Biochemist: Our target is guanylate kinase from Actinomycetes, the enzyme that phosphorylates GMP, and the binder is a 71-residue minibinder.

The target sequence is: MDAAVILYGPPASGKDTITDAMIAANPAFQLFRRLKVGTGRTATYRMTTFDHVAALENSGDVIWSNSRYDATYAVDRPELNRMVNADQIPVLHLGQVEAIEAVLAAMPHLRWTTVELWCPRDIAEQRIRARTTGDTDARLAAWDATVAIPQGMADLRIDTSAHSPAESAQQILHVVESSCHST

The starting binder is: SENLKRVLRESAIRYFREKGVDVTPEFLAHMKDFLEDLVGNMDLGDLDEDILTPEGLAREFDAFLAKVRAQ

This is the structural model for those sequences.
């Protein structure tokens, strides 16, 4: 059974650094990049068109989407399938519980490992301030607004202030490998 | 969350006043609905990092203002 990983957590919880450490430990892990239509930042996305996303919606291939006035972001079935067919283990970054539910429901044939990442608020603030992007107050408010994952939904919960990225990655790899062997 | 909406509301009021917009109670009511939608459409765990920057918020606020003026 093919594997996939959800990293769930607020801004500054360590998702990027842990993903990098996971890939370094096993390059089969790869970041899932959402589709994006619209203006703004293009890094970490697969840039596309409204017509392409509309076609995906019409075929039932948009698993999850978020829209704002001039931008749309999508988690799409074809890319998840492509990654799995290429012997990759997709790593999804999510921060909405409804997105977790949508992904699990859409791809029930994958062995999902859901990991909740968190850190103490003072550590989150330090990480956010270090970004120097002029959005500290808004980003910290977003951190405060991130809903805790429901009890029983996460397979693993990691305090990213208590473990190095490499240690956190090894915990995740162990859970993914154990799921593979436990059937 | 209420705190994120409050922070964005304060930023929006500051932005529109600097642009010379008359921030009336009616405008604030429309702005409240806009901010509810904006926060509800964010994925806070894969936050588009440019949406919360001064530049990203300016784009969202200008789009809102254009919508209000078209009414």
């Amino acid at each position: 059974m093919d594997a996939a990983v959800i990293l769930y957590g607020p801004p500054a919880s360590g998702k990027d650094t842990i993903t990098d450490a996971m890939i370094a430990a096993n390059p089969a892990f790869q970041l899932f990049r959402r589709l994006k239509v619209g203006t703004g930042r293009t890094a970490t996305y697969r840039m596309t068109t409204f017509d392409h996303v509309a076609a995906l919606e019409n075929s039932g291939d948009v698993i999850w989407s978020n829209s704002r006035y001039d931008a749309t972001y999508a988690v799409d079935r074809p890319e998840l399938n492509r990654m799995v067919n290429a012997d990759q283990i997709p790593v999804l970054h999510l921060g909405q519980v409804e997105a977790i539910e949508a992904v699990l429901a859409a791809m029930p044939h994958l062995r999902w490992t859901t990991v909740e990442l968190w850190c103490p608020r003072d550590i989150a603030e330090q990480r956010i301030r270090a970004r120097t992007t002029g959005d500290t107050d808004a980003r910290l408010a977003a951190w405060d607004a991130t809903v805790a994952i429901p009890q029983g939904m996460a397979d693993l919960r990691i305090d990213t202030s208590a473990h190095s990225p490499a240690e956190s990655a090894q915990q995740i790899l162990h859970v993914v490998e154990s799921s593979c062997h436990s059937t | 969350s209420e705190n994120l909406k409050r922070v964005l509301r304060e930023s929006a009021i500051r932005y529109f006043r600097e642009k010379g917009v008359d921030v009336t109670p009616e405008f604030l009511a429309h702005m409240k609905d806009f901010l509810e939608d904006l926060v509800g459409n964010m994925d806070l765990g894969d936050l588009d990092e440019d949406i919360l920057t001064p530049e990203g918020l300016a784009r969202e606020f200008d789009a809102f203002l254009a919508k209000v003026r078209a009414q």

What is the site like?

Structural biologist: It is rich in basic residues, including Arg34, Arg41, Arg68 and Arg139, and also offers Tyr69 and a helix bearing Asp137 and several alanines. The binder meets it with three helices and a long acidic loop. All the structures and binding effects we discuss are computed predictions, not laboratory measurements.

Biochemist: What happens to affinity when E49A is introduced into the binder?

Structural biologist: Predicted affinity holds steady, so the start remains the current lead. Binder Glu49 forms salt bridges with target Arg41 and Arg131, but lies near the target's negative Asp16. Alanine gives up both attraction and repulsion, which may offset each other.

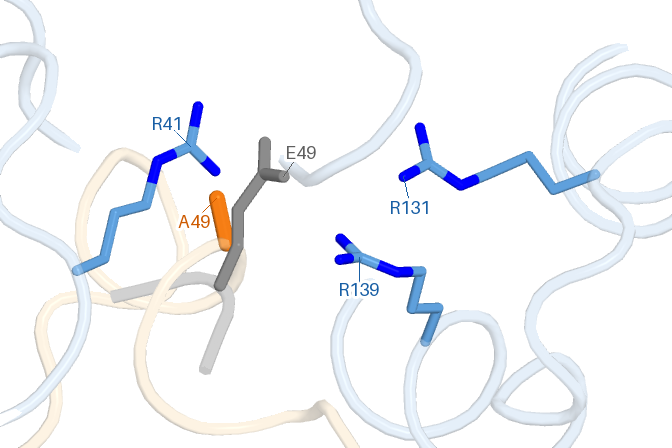
E49A, with the old side chain in gray, the new one in orange, and target Arg41, Arg131 and Arg139 in blue. Dashes in these pictures mark polar contacts in a single prediction; the description keeps to bonds found in a majority of the models.

Biochemist: How does the D50K variant stack up against the current lead?

Structural biologist: Behind it, in predicted binding. Asp50 in the binder's loop rests against target Arg41. The variant cannot be placed reliably, but a positive lysine beside that arginine would plausibly be repelled.

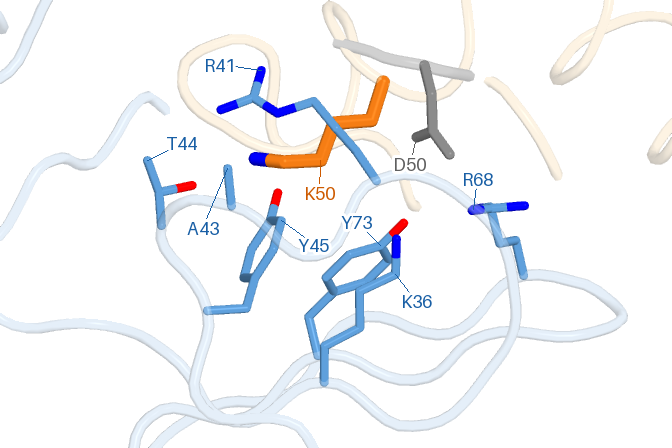
D50K laid onto the earlier design's pose, with target Lys36, Arg41, Tyr45 and Arg68.

Biochemist: Will N41F with L52I let the binder engage the target more strongly?

Structural biologist: No, far less strongly, the prediction says. Binder Asn41, in helix 2, hydrogen-bonds with target Asn66 and Ser67, while binder Leu52 lies against target Ala138. Phenylalanine cannot make the side-chain hydrogen bond, and isoleucine branches closer to the backbone. With two swaps and no dependable pose, I can't apportion the loss.

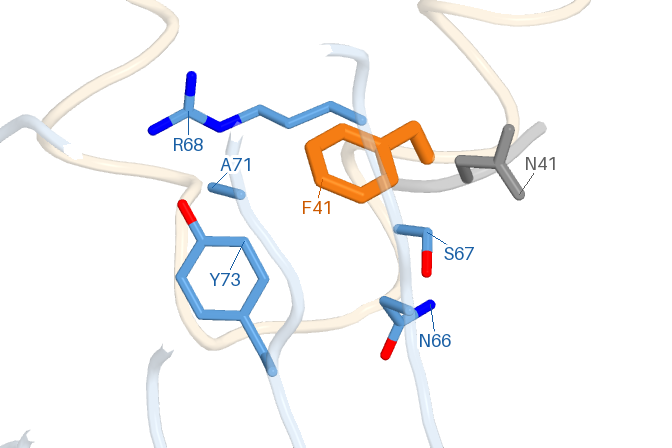
N41F laid onto the earlier design's pose, with target Asn66, Ser67 and Arg68.

Biochemist: Does D43N bring about stronger binding?

Structural biologist: No, modelled binding weakens. The binder's loop residue Asp43 forms a salt bridge with target Arg34 and a hydrogen bond to the backbone of target Gly95. The new contacts are uncertain, but asparagine is similar in size and neutral, which suggests the charge matters.

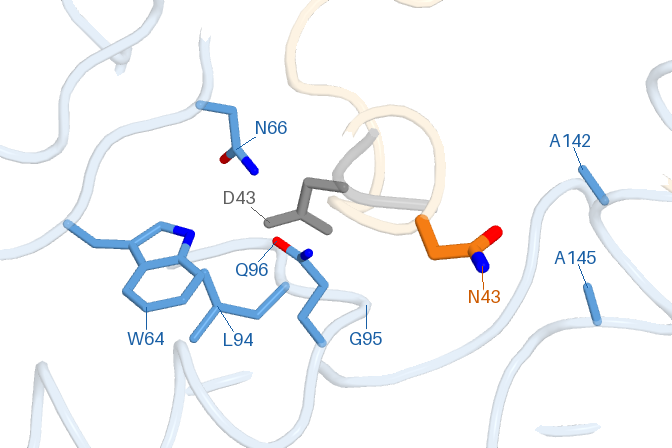
D43N laid onto the earlier design's pose, with target Asn66, Gly95 and Gln96.

Biochemist: What happens to affinity with L47R?

Structural biologist: It is predicted to fall. Leu47 in the binder's loop only grazes target Pro11, Tyr45, Arg139 and Ala142. No trustworthy pose emerges for the variant, though added positive charge may suit this basic site poorly.

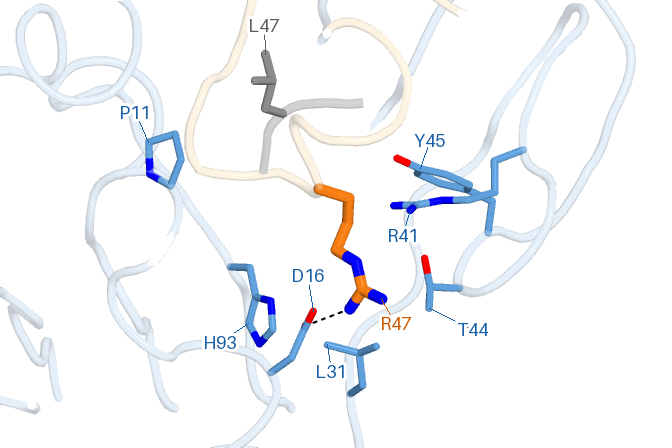
L47R, with target Pro11, Asp16, Arg41 and Tyr45.

Biochemist: How does S1L with D50A compare with the current lead?

Structural biologist: Far behind it in computed binding. Ser1, at the binder's tip, just brushes target Ala145, and binder Asp50 again loses its charge beside target Arg41. The variant's placement is unresolved, and either swap could be responsible.

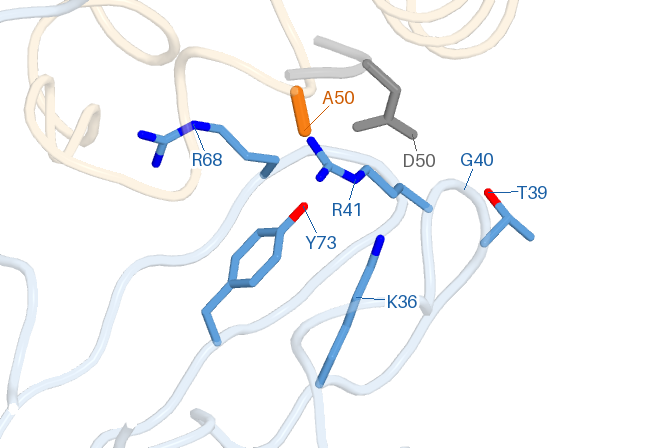
D50A, with target Lys36, Arg41, Arg68 and Tyr73.

Biochemist: Will E49W let the binder hold on more strongly?

Structural biologist: No, about as strongly, by prediction. Tryptophan trades the glutamate's salt bridges for packing against target Arg41 and Arg139. Since small and large neutral residues both pass, this loop position seems tolerant in the starting design.

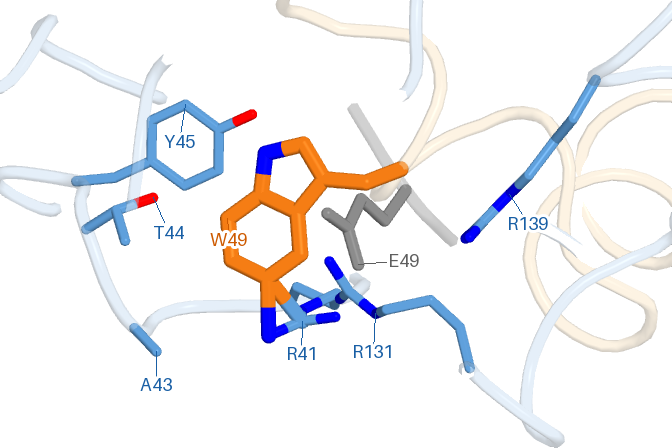
E49W, with target Arg41, Arg131 and Arg139.

Biochemist: Does D46G give stronger binding than the current lead?

Structural biologist: Yes, stronger binding is predicted, and D46G is carried forward. Binder Asp46 touches target His93 and forms a salt bridge with target Arg34, whereas glycine hardly reaches the target. Meanwhile, binder Leu38 and Met42 gain contact with target Arg68. Glycine's flexibility may let the loop settle in a way that outweighs the lost bridge.

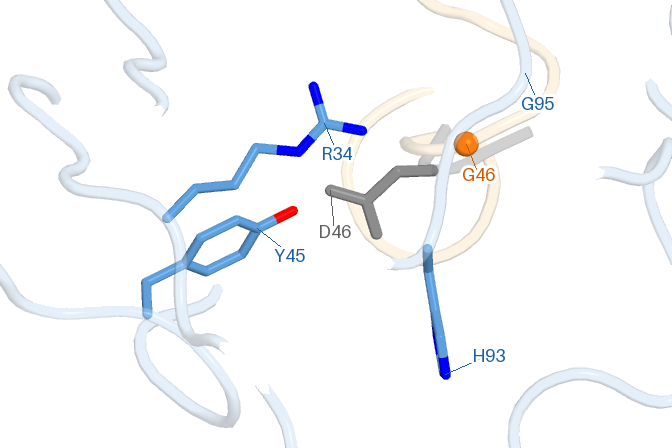
D46G, with target Arg34, Tyr45, His93 and Gly95.

Biochemist: What happens to affinity when L4S and L38Y go in together?

Structural biologist: Predicted affinity falls sharply. Leu4, in binder helix 1, covers target Ala141, Ala142 and Ala145. Serine instead touches target Leu140 and Ala141 and hydrogen-bonds to Arg121 and Asp144. Binder Tyr38 meets target Arg68, as the leucine does. Losing nonpolar cover over the alanines could be costly, but neither swap is tested alone.

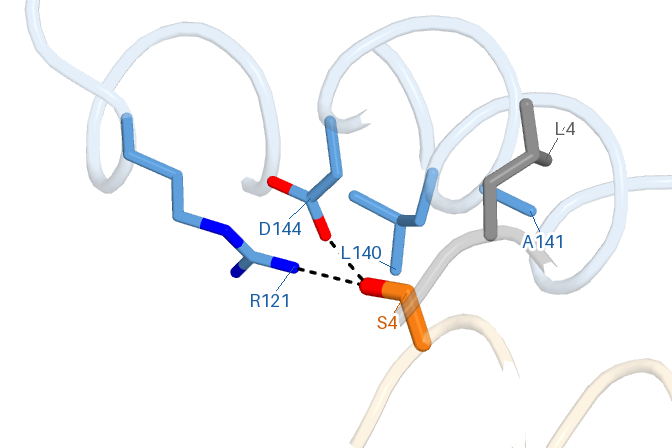
L4S, with the old binder laid onto the new pose, and target Arg121, Leu140, Ala141 and Asp144.

Biochemist: How does D48V stack up?

Structural biologist: Behind the current lead, as modelled. In that lead, the binder's loop residue Asp48 touches target Pro11 and pairs with target Arg139. Valine keeps the proline contact but loses the salt bridge, and binder Glu49 loses its own to target Arg41. Poorer charge pairing is a likely cause.

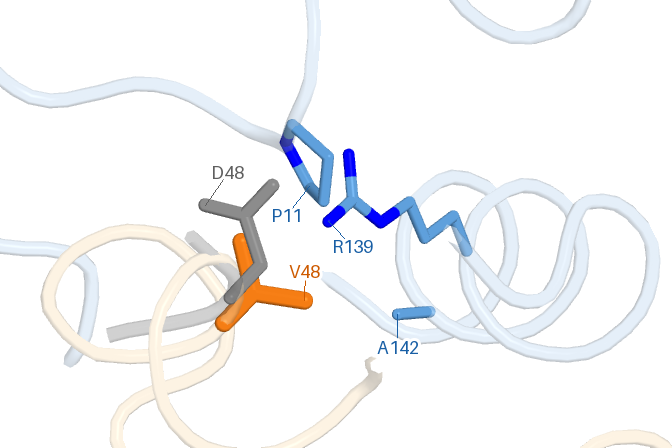
D48V, with target Pro11, Arg139 and Ala142.

Biochemist: Will S11K with K67H let the binder engage more strongly?

Structural biologist: Yes, more strongly in the prediction, and both join D46G in the current lead. In binder helix 1, Ser11 scarcely reaches target Asp135, while the longer, positive lysine bridges to both Asp135 and Asp137. In helix 3, His67 keeps the old lysine's contact with target Tyr69, and binder Phe64 now meets that ring too. The new salt bridges are an appealing explanation, but the credit belongs to the pair of swaps.

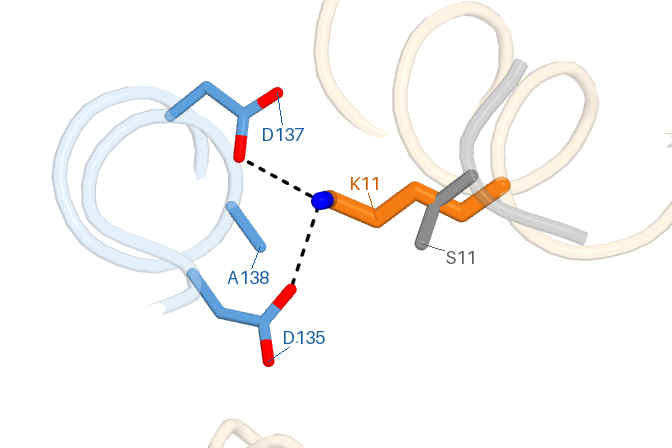
S11K, with target Asp135, Asp137 and Ala138.

Biochemist: Does F64W bring about stronger binding?

Structural biologist: Yes, computed binding strengthens, so the current lead takes on this swap too. Both side chains sit against target Tyr69 from helix 3, and tryptophan's broader ring may cover it better. Elsewhere, binder Gly40 and Asn41 gain hydrogen bonds to target Gln96 and Ser67 respectively, although binder Lys11 loses its bridge to target Asp135.

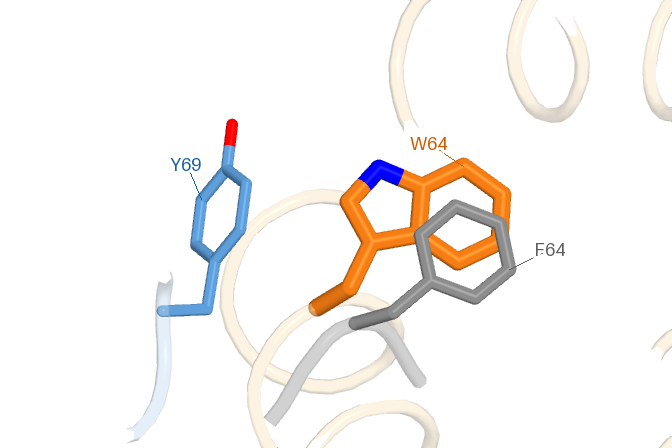
F64W, with target Tyr69.

Biochemist: What does E60D do to affinity?

Structural biologist: Affinity is expected to fall. Glu60, in binder helix 3, forms a salt bridge with target Arg68 and hydrogen-bonds to the backbone of target Tyr69 and Asp70. Aspartate keeps the bridge and the Asp70 bond, but loses touch with Tyr69. The charge is unchanged, so reach probably matters.

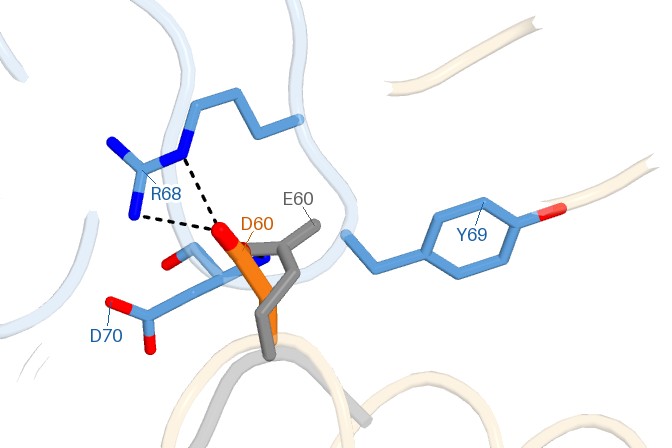
E60D, with target Arg68, Tyr69 and Asp70.

Biochemist: Where does the S1Y variant stand against the current lead?

Structural biologist: Far behind it on predicted binding. Serine and tyrosine alike only skim target Ala145 from the binder's tip, so the contacts don't explain the drop.

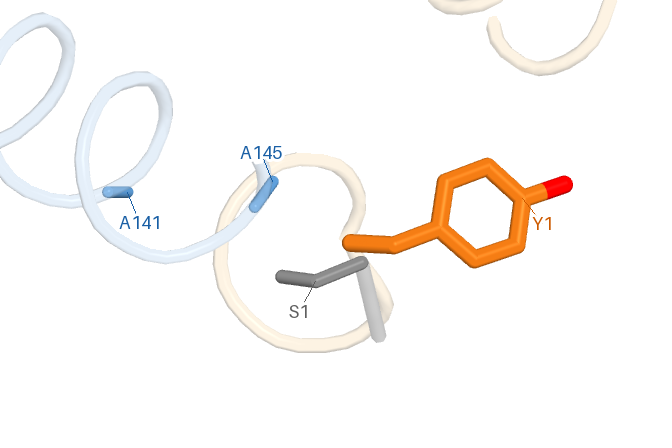
S1Y, with target Ala141 and Ala145.

Biochemist: Will L4F with F34I make the binder grip more strongly?

Structural biologist: No, less strongly, as modelled. Binder Phe4 keeps the leucine's contacts with target Ala141 and Ala142, and Ile34 in helix 2 still meets target Tyr69. Binder Asn41, however, loses its hydrogen bond to target Ser67. The altered shapes may shift the fit, though I can't single out either swap.

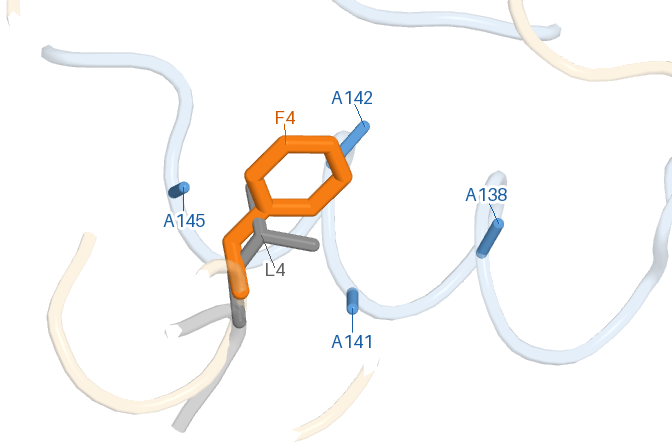
L4F, with target Ala138, Ala141, Ala142 and Ala145.

Biochemist: Which design comes out best overall?

Structural biologist: The one carrying D46G, S11K, K67H and F64W. It is predicted to bind far better than the start, and its interface is modelled with confidence.

Its sequence is: SENLKRVLREKAIRYFREKGVDVTPEFLAHMKDFLEDLVGNMDLGGLDEDILTPEGLAREFDAWLAHVRAQ

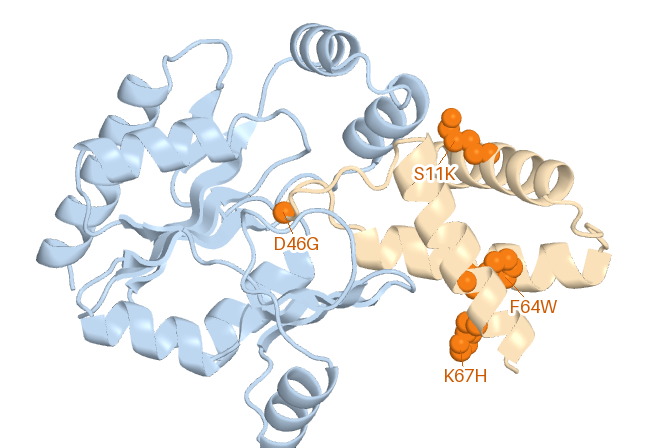
The whole final complex, with the target pale blue, the binder pale orange, and side chains that differ from the start as orange spheres.

Biochemist: So what does this target want from a binder?

Structural biologist: The predictions favor an acidic loop facing the target's arginines. In the best design, binder Asp43 pairs with target Arg34, and binder Asp48 and Asp50 with target Arg41. Not every loop position needs an acid, since glycine is preferred at 46, and 49 tolerates neutral residues, at least in the starting design.

Around target Arg68 and Tyr69, they favor glutamate's reach at binder position 60 and tryptophan's broad ring at 64. Binder Lys11, facing target Asp137, is favored together with His67, facing target Tyr69. Binder Leu4 against the target's alanines and Asn41 beside target Ser67 look worth keeping, though that evidence comes from paired swaps. The predictions discourage removing the acid at binder position 43 or 48, placing positive charge at 47 or 50, and putting a bulky residue such as tyrosine at position 1.